Researcher: The target is a zinc-binding protein from Methanomicrobiaceae, possibly just one domain of it: MTDDESPVVLVTCSGISNTGKCTTRAAVQLRQRNPDLIDYHIAASGEGSMAVLEGLDPGSLRVIVIDGCEDFCGRKKAEQCGLVPAGHVVATDCGVVKSGMDEPKFADIEALCRAVKTKMHR

The starting design is an 81-residue minibinder: GFEFLKKLYESGKLNSKYAIDFIYYELKKGKMKPEEVLKFLKSIKDKFSDKNLIKLYDWLELQVKNGATKEEIARQLKDAQ

Folding the sequences together gives this model.
Amino acid sequence: MTDDESPVVLVTCSGISNTGKCTTRAAVQLRQRNPDLIDYHIAASGEGSMAVLEGLDPGSLRVIVIDGCEDFCGRKKAEQCGLVPAGHVVATDCGVVKSGMDEPKFADIEALCRAVKTKMHR
Amino acid sequence: GFEFLKKLYESGKLNSKYAIDFIYYELKKGKMKPEEVLKFLKSIKDKFSDKNLIKLYDWLELQVKNGATKEEIARQLKDAQ
């Protein structure tokens, strides 16, 4: 089995902030535009949020974590559940600025989508 | 513990910013469980006029249902301050 054949899982920060919402919006857009490349999307809100992966071998998954900021909530949750991220993208590293509960700007969502697609090709 | 939020609610001054700040403080200090916060918010949610307060309630409900810890919830509230 090659990495190209592994199911692809996007794990997003389930935060209420603009940066957290940006990760969810990016994952939704990526799945809509690339349905053949992304098999699962999980908003990491607790161990219960990982139930969709029950029965799957964690070692068989290509996991890309999309976090809103340097708190790494999505990465920490994925690792707590036995997943080893193949890629990690942080919205604040992509130019997204924290602004409370504001709705994410479209340009920020697009920037995050581009960063994630780069990680998916590697 | 909810007297401050209740007074703000009754005066029509409760908004998401005050709610986030207060809930963050109470969770950080360990004085309240997320389930208790959710129960209070649920008791008044039909009167919410602030759309972000509605979103805060819905978000918190999801965190509790999925077993998020008070530390995880507090961290994410801090990001939204």

Where do they meet?

Modeller: The binder's fourth and fifth helices lie against target loops that include Cys13 to Ser17, Ala44 to Gly46 and Gly100 to Met101, with helical residues such as Lys21 and Ser49 alongside. Its second helix also reaches the target's Met101. The structures and the effects on binding are all computational predictions, not experimental measurements.

Researcher: The first step combines p.Leu62Phe, p.Glu72Met and p.Gln76Pro. How does it fare?

Modeller: It scores far below the starting design, which remains the parent sequence. Originally, the binder's Leu62 grazes target Ser45, Glu72 forms a salt bridge with target Lys77, and Gln76 rests on target Gly15 and Cys73. The variant cannot be placed reliably, so its contacts are unknown. Proline may disrupt the fifth helix, but no mutation can be blamed individually.

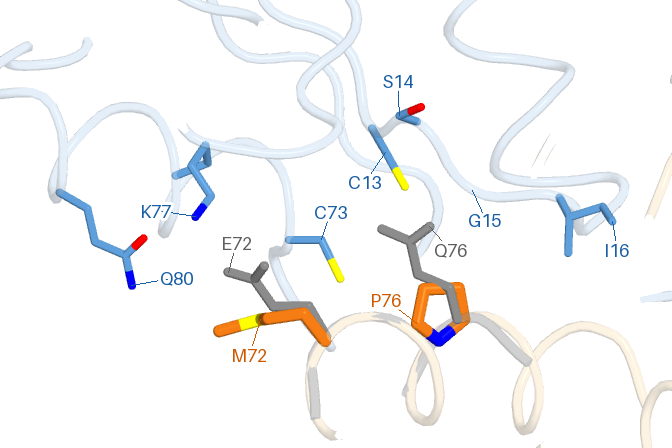
The mutations p.Glu72Met and p.Gln76Pro are overlaid on the parent's pose near target Gly15, Cys73 and Lys77, with old side chains gray, new ones orange and target residues blue. The close-ups each come from a single predicted structure, whose polar contacts are dashed; only those that persist from model to model count as bonds in the text.

Researcher: What about p.Lys55Glu, in the fourth helix?

Modeller: Predicted affinity rises, and this becomes the parent sequence. Lys55 pairs with the target's Glu103 but sits near the like charge of its Lys21. Glu55 reverses that arrangement, bridging to Lys21 while lying near Glu103, and it also settles against target Ile16, Lys21 and Met101. Meanwhile, target Ile16 loses contact with binder Leu56 and gains it with Ala80. Pairing with Lys21, together with the closer fit, seems to be worth more than pairing with Glu103.

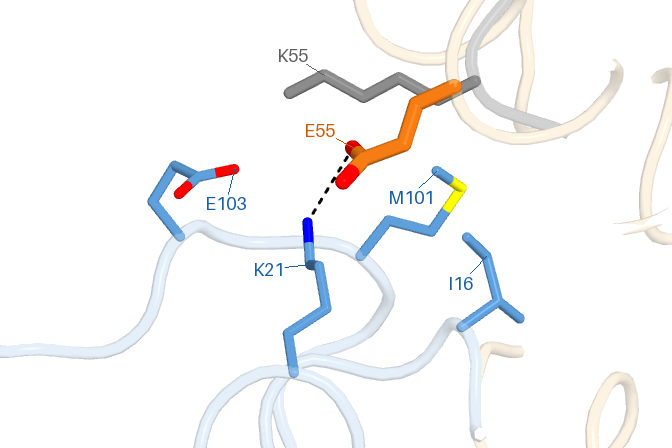
The mutation p.Lys55Glu is shown with target Ile16, Lys21, Met101 and Glu103.

Researcher: And p.Asn66Gln, further along that helix?

Modeller: Predicted binding is essentially unchanged, so the parent sequence stays. Asn66 hydrogen-bonds to target Ser45. The longer glutamine bonds to the backbone of target Ser49 instead, while binder Gln63 picks up a bond to Ser45. The backbone-to-backbone bonds with target Glu47 and Gly48 persist, so this looks like an even exchange.

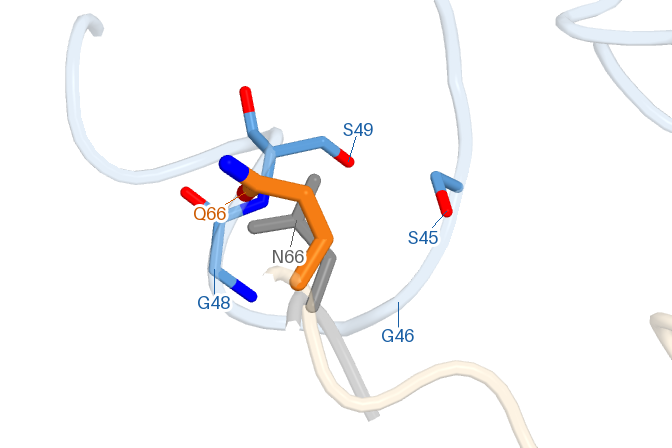
The mutation p.Asn66Gln appears beside target Ser45, Gly46, Gly48 and Ser49.

Researcher: What happens with p.Asn52Asp, p.Asp79Glu and p.Ala80His together?

Modeller: The predicted effect is strongly negative, and none is kept. In the parent sequence, Asn52 touches target Met101, Asp79 bridges to target Lys98 near the like-charged Asp71, and Ala80 nestles against target Ile16 and Ser17. No dependable complex emerges for the variant. Histidine could be too bulky for alanine's place, though this step cannot separate the mutations.

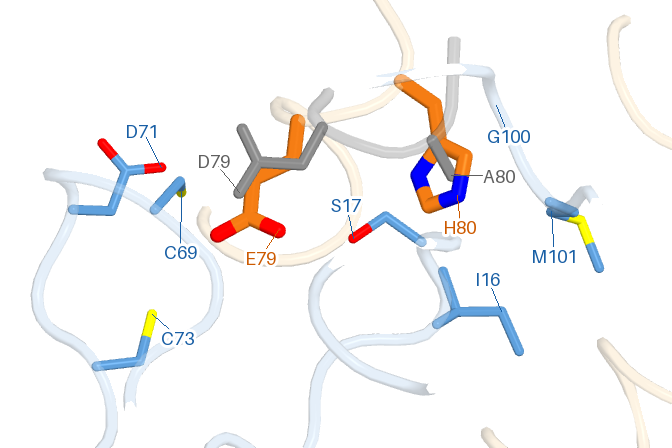
The mutations p.Asp79Glu and p.Ala80His are drawn near target Ile16, Ser17, Asp71 and Met101.

Researcher: How about p.Asn52Ile, p.Trp59Val and p.Leu77Phe?

Modeller: That variant is a much poorer predicted binder and is set aside. Its position on the target is uncertain. In the parent sequence, Trp59 covers target Gly15 and Ile16 and hydrogen-bonds to the backbone of Ser14. Valine offers neither the broad ring nor its NH donor, which is a plausible cause. However, Asn52, against target Met101, and Leu77, at the edge of target Ile16, change too.

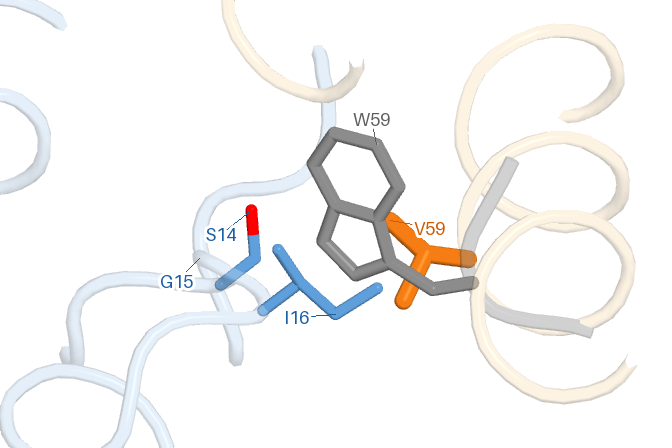
The mutation p.Trp59Val is shown with target Ser14, Gly15 and Ile16.

Researcher: Back at binder position 55, what does p.Glu55Phe do?

Modeller: It is predicted to weaken binding, so Glu55 stays. Phenylalanine lies against the same target residues, Ile16, Lys21 and Met101, and binder Leu56 regains Ile16, but the salt bridge to Lys21 is gone. With both lysine and phenylalanine behind glutamate, the negative charge appears to matter more than filling the space.

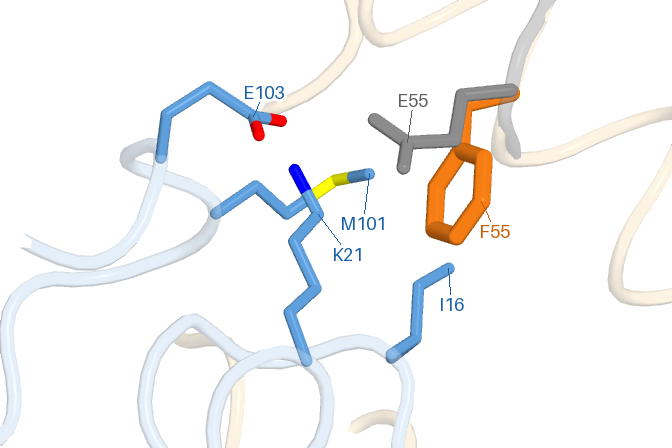
The mutation p.Glu55Phe is seen among target Ile16, Lys21, Met101 and Glu103.

Researcher: And p.Leu62Asn?

Modeller: It scores level with the parent sequence and is not adopted. Leucine and asparagine both only brush target Ser45, which suggests that the interface depends little on this side chain.

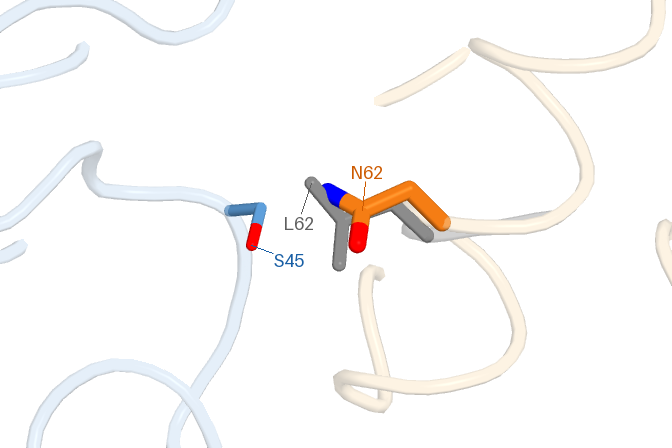
The mutation p.Leu62Asn is drawn next to target Ser45.

Researcher: What comes of p.Asn52Glu?

Modeller: Predicted affinity holds steady, and Asn52 remains. Glutamate keeps the contact with target Met101. It also brings a negative charge near target Asp102, apparently at little cost.

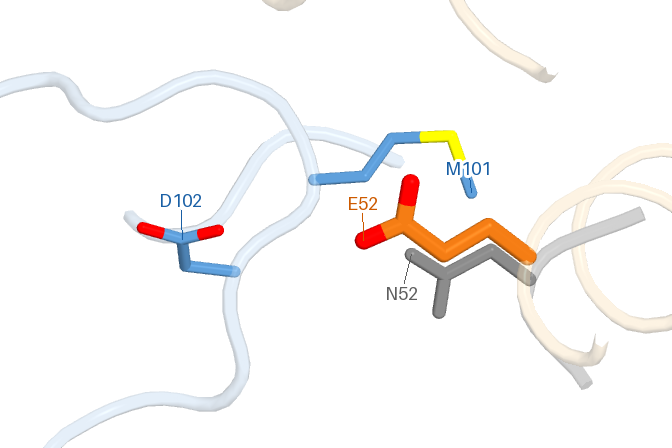
The mutation p.Asn52Glu is shown with target Met101 and Asp102.

Researcher: And a hydrophobic residue there, with p.Asn52Leu?

Modeller: The predicted effect is neutral, leaving the parent sequence as it is. Leucine also leans on target Met101, and binder Gln76 gains a hydrogen bond to the backbone of target Cys13, without evident benefit. Amide, acidic and hydrophobic side chains can all serve at position 52.

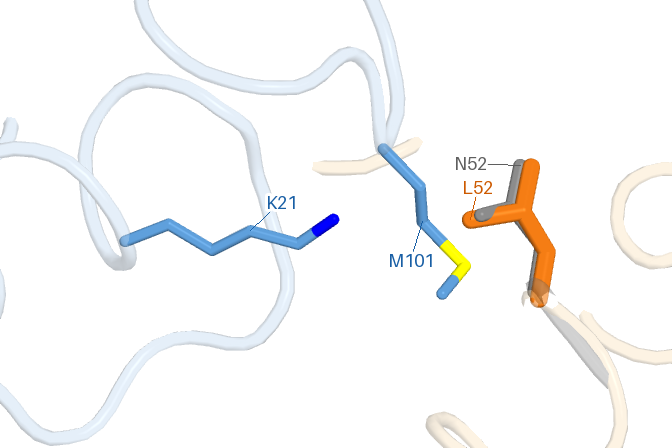
The mutation p.Asn52Leu appears with target Lys21 and Met101.

Researcher: What does p.Ala80Trp do, in the fifth helix?

Modeller: Predicted affinity falls sharply, and the mutation is dropped. Alanine's methyl group fits against target Ile16 and Ser17, whereas the tryptophan variant has no trustworthy placement. There is probably no room for a large ring. That would also fit the earlier variant containing His80, although here the mutation acts alone.

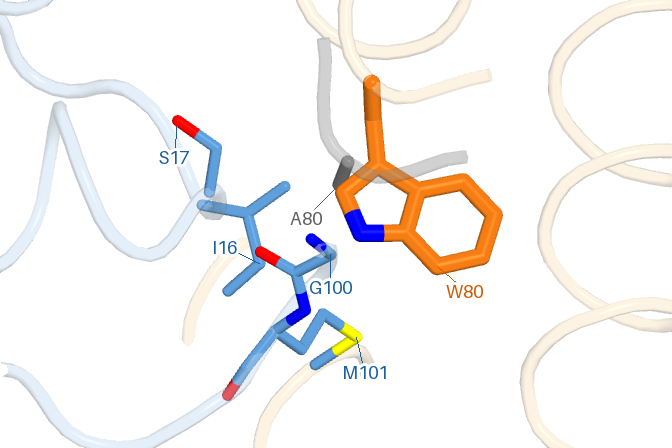
The mutation p.Ala80Trp is drawn with target Ile16, Ser17, Gly100 and Met101.

Researcher: This step combines p.Gln63Glu, p.Asn66Tyr and p.Glu72Arg. What is the result?

Modeller: It is predicted to strengthen binding, and all three enter the parent sequence. Gln63 simply touches target Ser45, whereas Glu63 hydrogen-bonds to it. Tyr66 gives up asparagine's bond to Ser45 but still lies over target Ser45, Gly48 and Ser49 and keeps the backbone bonds to Glu47 and Gly48. Arg72 trades the salt bridge with target Lys77 for contact with Ser45 and hydrogen bonds to the backbone of target Cys13, Ser14 and Ala44. Arginine's long reach and multiple donors suit loop carbonyls.

Elsewhere, binder Glu55 loses target Ile16 but adds a salt bridge with Arg25, and binder Asp79 now touches and bonds to target Ser17. The richer polar network may explain the gain, but the credit belongs to the set.

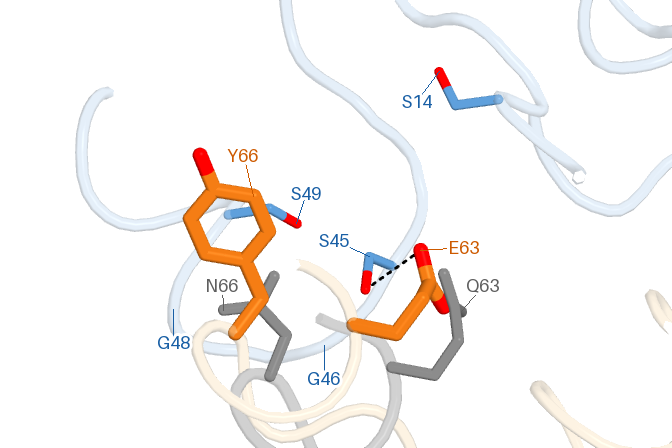
The mutations p.Asn66Tyr and p.Gln63Glu are shown with target Ser14, Ser45, Gly48 and Ser49.

Researcher: What about p.Ile20Leu, in the second helix?

Modeller: It scores far below the parent sequence, so isoleucine stays. Ile20 sits against target Met101, and with leucine the complex cannot be modelled with confidence. The two residues differ only in branching, so exact shape may matter, either against Met101 or within the binder's own fold.

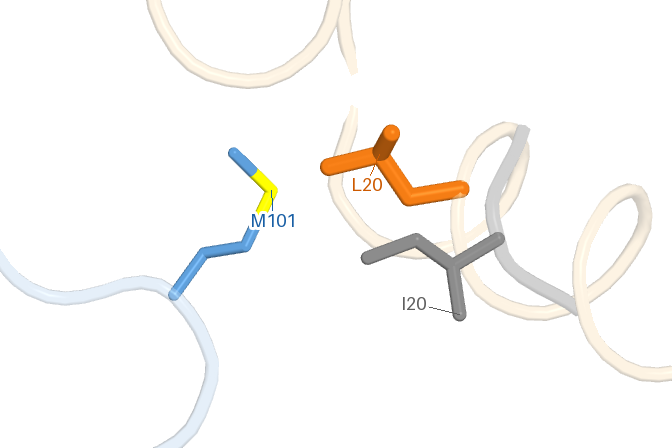
The mutation p.Ile20Leu is overlaid on the parent's pose beside target Met101.

Researcher: And p.Asn15Asp, in a binder loop?

Modeller: Predicted binding is about the same, and the mutation is not carried forward. Neither residue has a lasting contact with the target. Binder Asp79 loses its hold on target Ser17, which suggests that this interaction is dispensable.

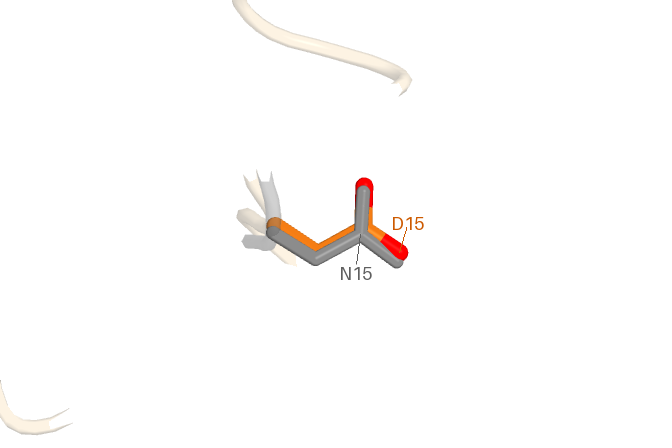
The mutation p.Asn15Asp is shown, with no target residue near enough to draw.

Researcher: How does p.Ile54Lys compare?

Modeller: It scores on a par with the parent sequence, which is retained. Although position 54 is in the fourth helix, neither isoleucine nor lysine steadily engages the target, so the added charge presumably has little to act on.

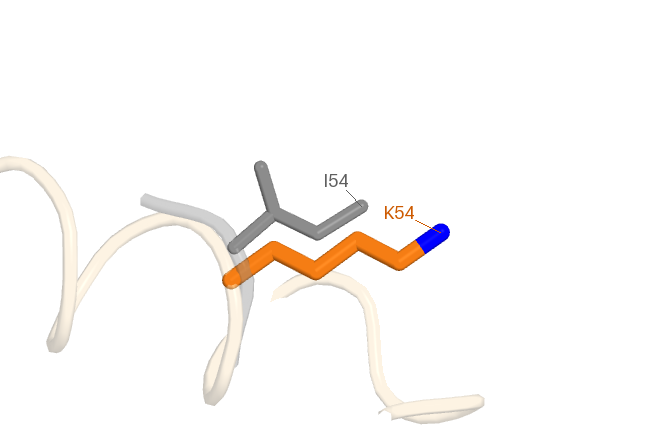
The mutation p.Ile54Lys is shown, with no target residue in drawing range.

Researcher: What follows from p.Ser16Asp, in the binder's second helix?

Modeller: The predicted effect is large and negative, so serine is kept. Both residues only skim target Met101, and that contact does not explain the drop. Further away, binder Glu55 loses its close fit against target Lys21 and its bridge to Arg25, and binder Tyr66 comes away from target Ser45. The new charge may shift how the whole binder sits.

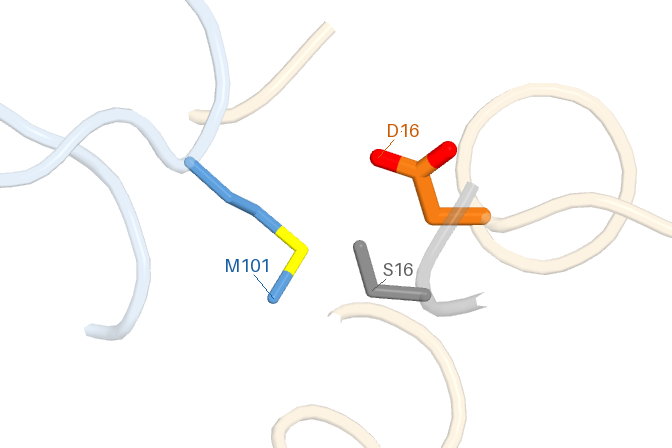
The mutation p.Ser16Asp is drawn beside target Met101.

Researcher: And p.Leu56Tyr, p.Leu77Ile and p.Gln81Met together?

Modeller: Predicted affinity falls, and the parent sequence stands. Binder position 56 still only grazes target Ile16 and Met101, and position 77 still grazes Ile16. Met81, at the binder's tail, loses glutamine's faint contact with target Gly100, and binder Glu55 no longer rests on Met101. That loss may contribute, but it cannot be traced to one mutation.

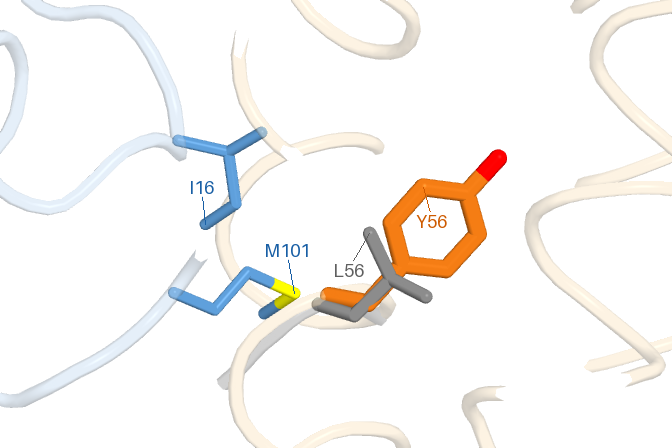
The mutation p.Leu56Tyr appears with target Ile16 and Met101.

Researcher: Which design is best overall?

Modeller: The one carrying p.Lys55Glu, p.Gln63Glu, p.Asn66Tyr and p.Glu72Arg. It is a far better predicted binder than the start, with a confidently modelled interface: GFEFLKKLYESGKLNSKYAIDFIYYELKKGKMKPEEVLKFLKSIKDKFSDKNLIELYDWLELEVKYGATKERIARQLKDAQ

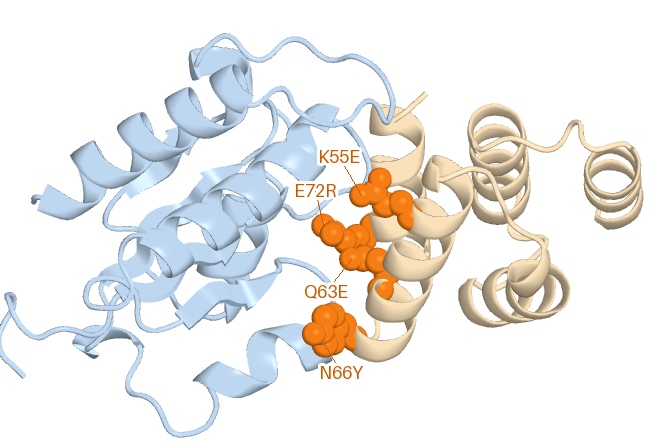
The final complex has the target in pale blue, the binder in pale orange and the side chains that differ from the start as orange spheres.

Researcher: So what does this target want from a binder?

Modeller: The predictions favor an acidic residue at binder position 55, facing target Lys21 and Arg25. They favor Glu63, Tyr66 and Arg72 as a group around target Ser45, with arginine donating hydrogen bonds to the loop backbones. They also support keeping Ile20 against target Met101 and a small residue at position 80 against target Ile16 and Ser17. Trp59 over the target's Ser14 to Ile16 loop and Asp79 opposite its Lys98 look worth keeping, though neither is changed alone.

Binder positions 15, 52, 54 and 62 tolerate the single mutations tried, without predicted gain. The models argue against lysine or phenylalanine at 55, a bulky ring at 80, leucine at 20 and aspartate at 16. Proline at 76 and valine at 59 are also suspect, on the weaker evidence of combined mutations.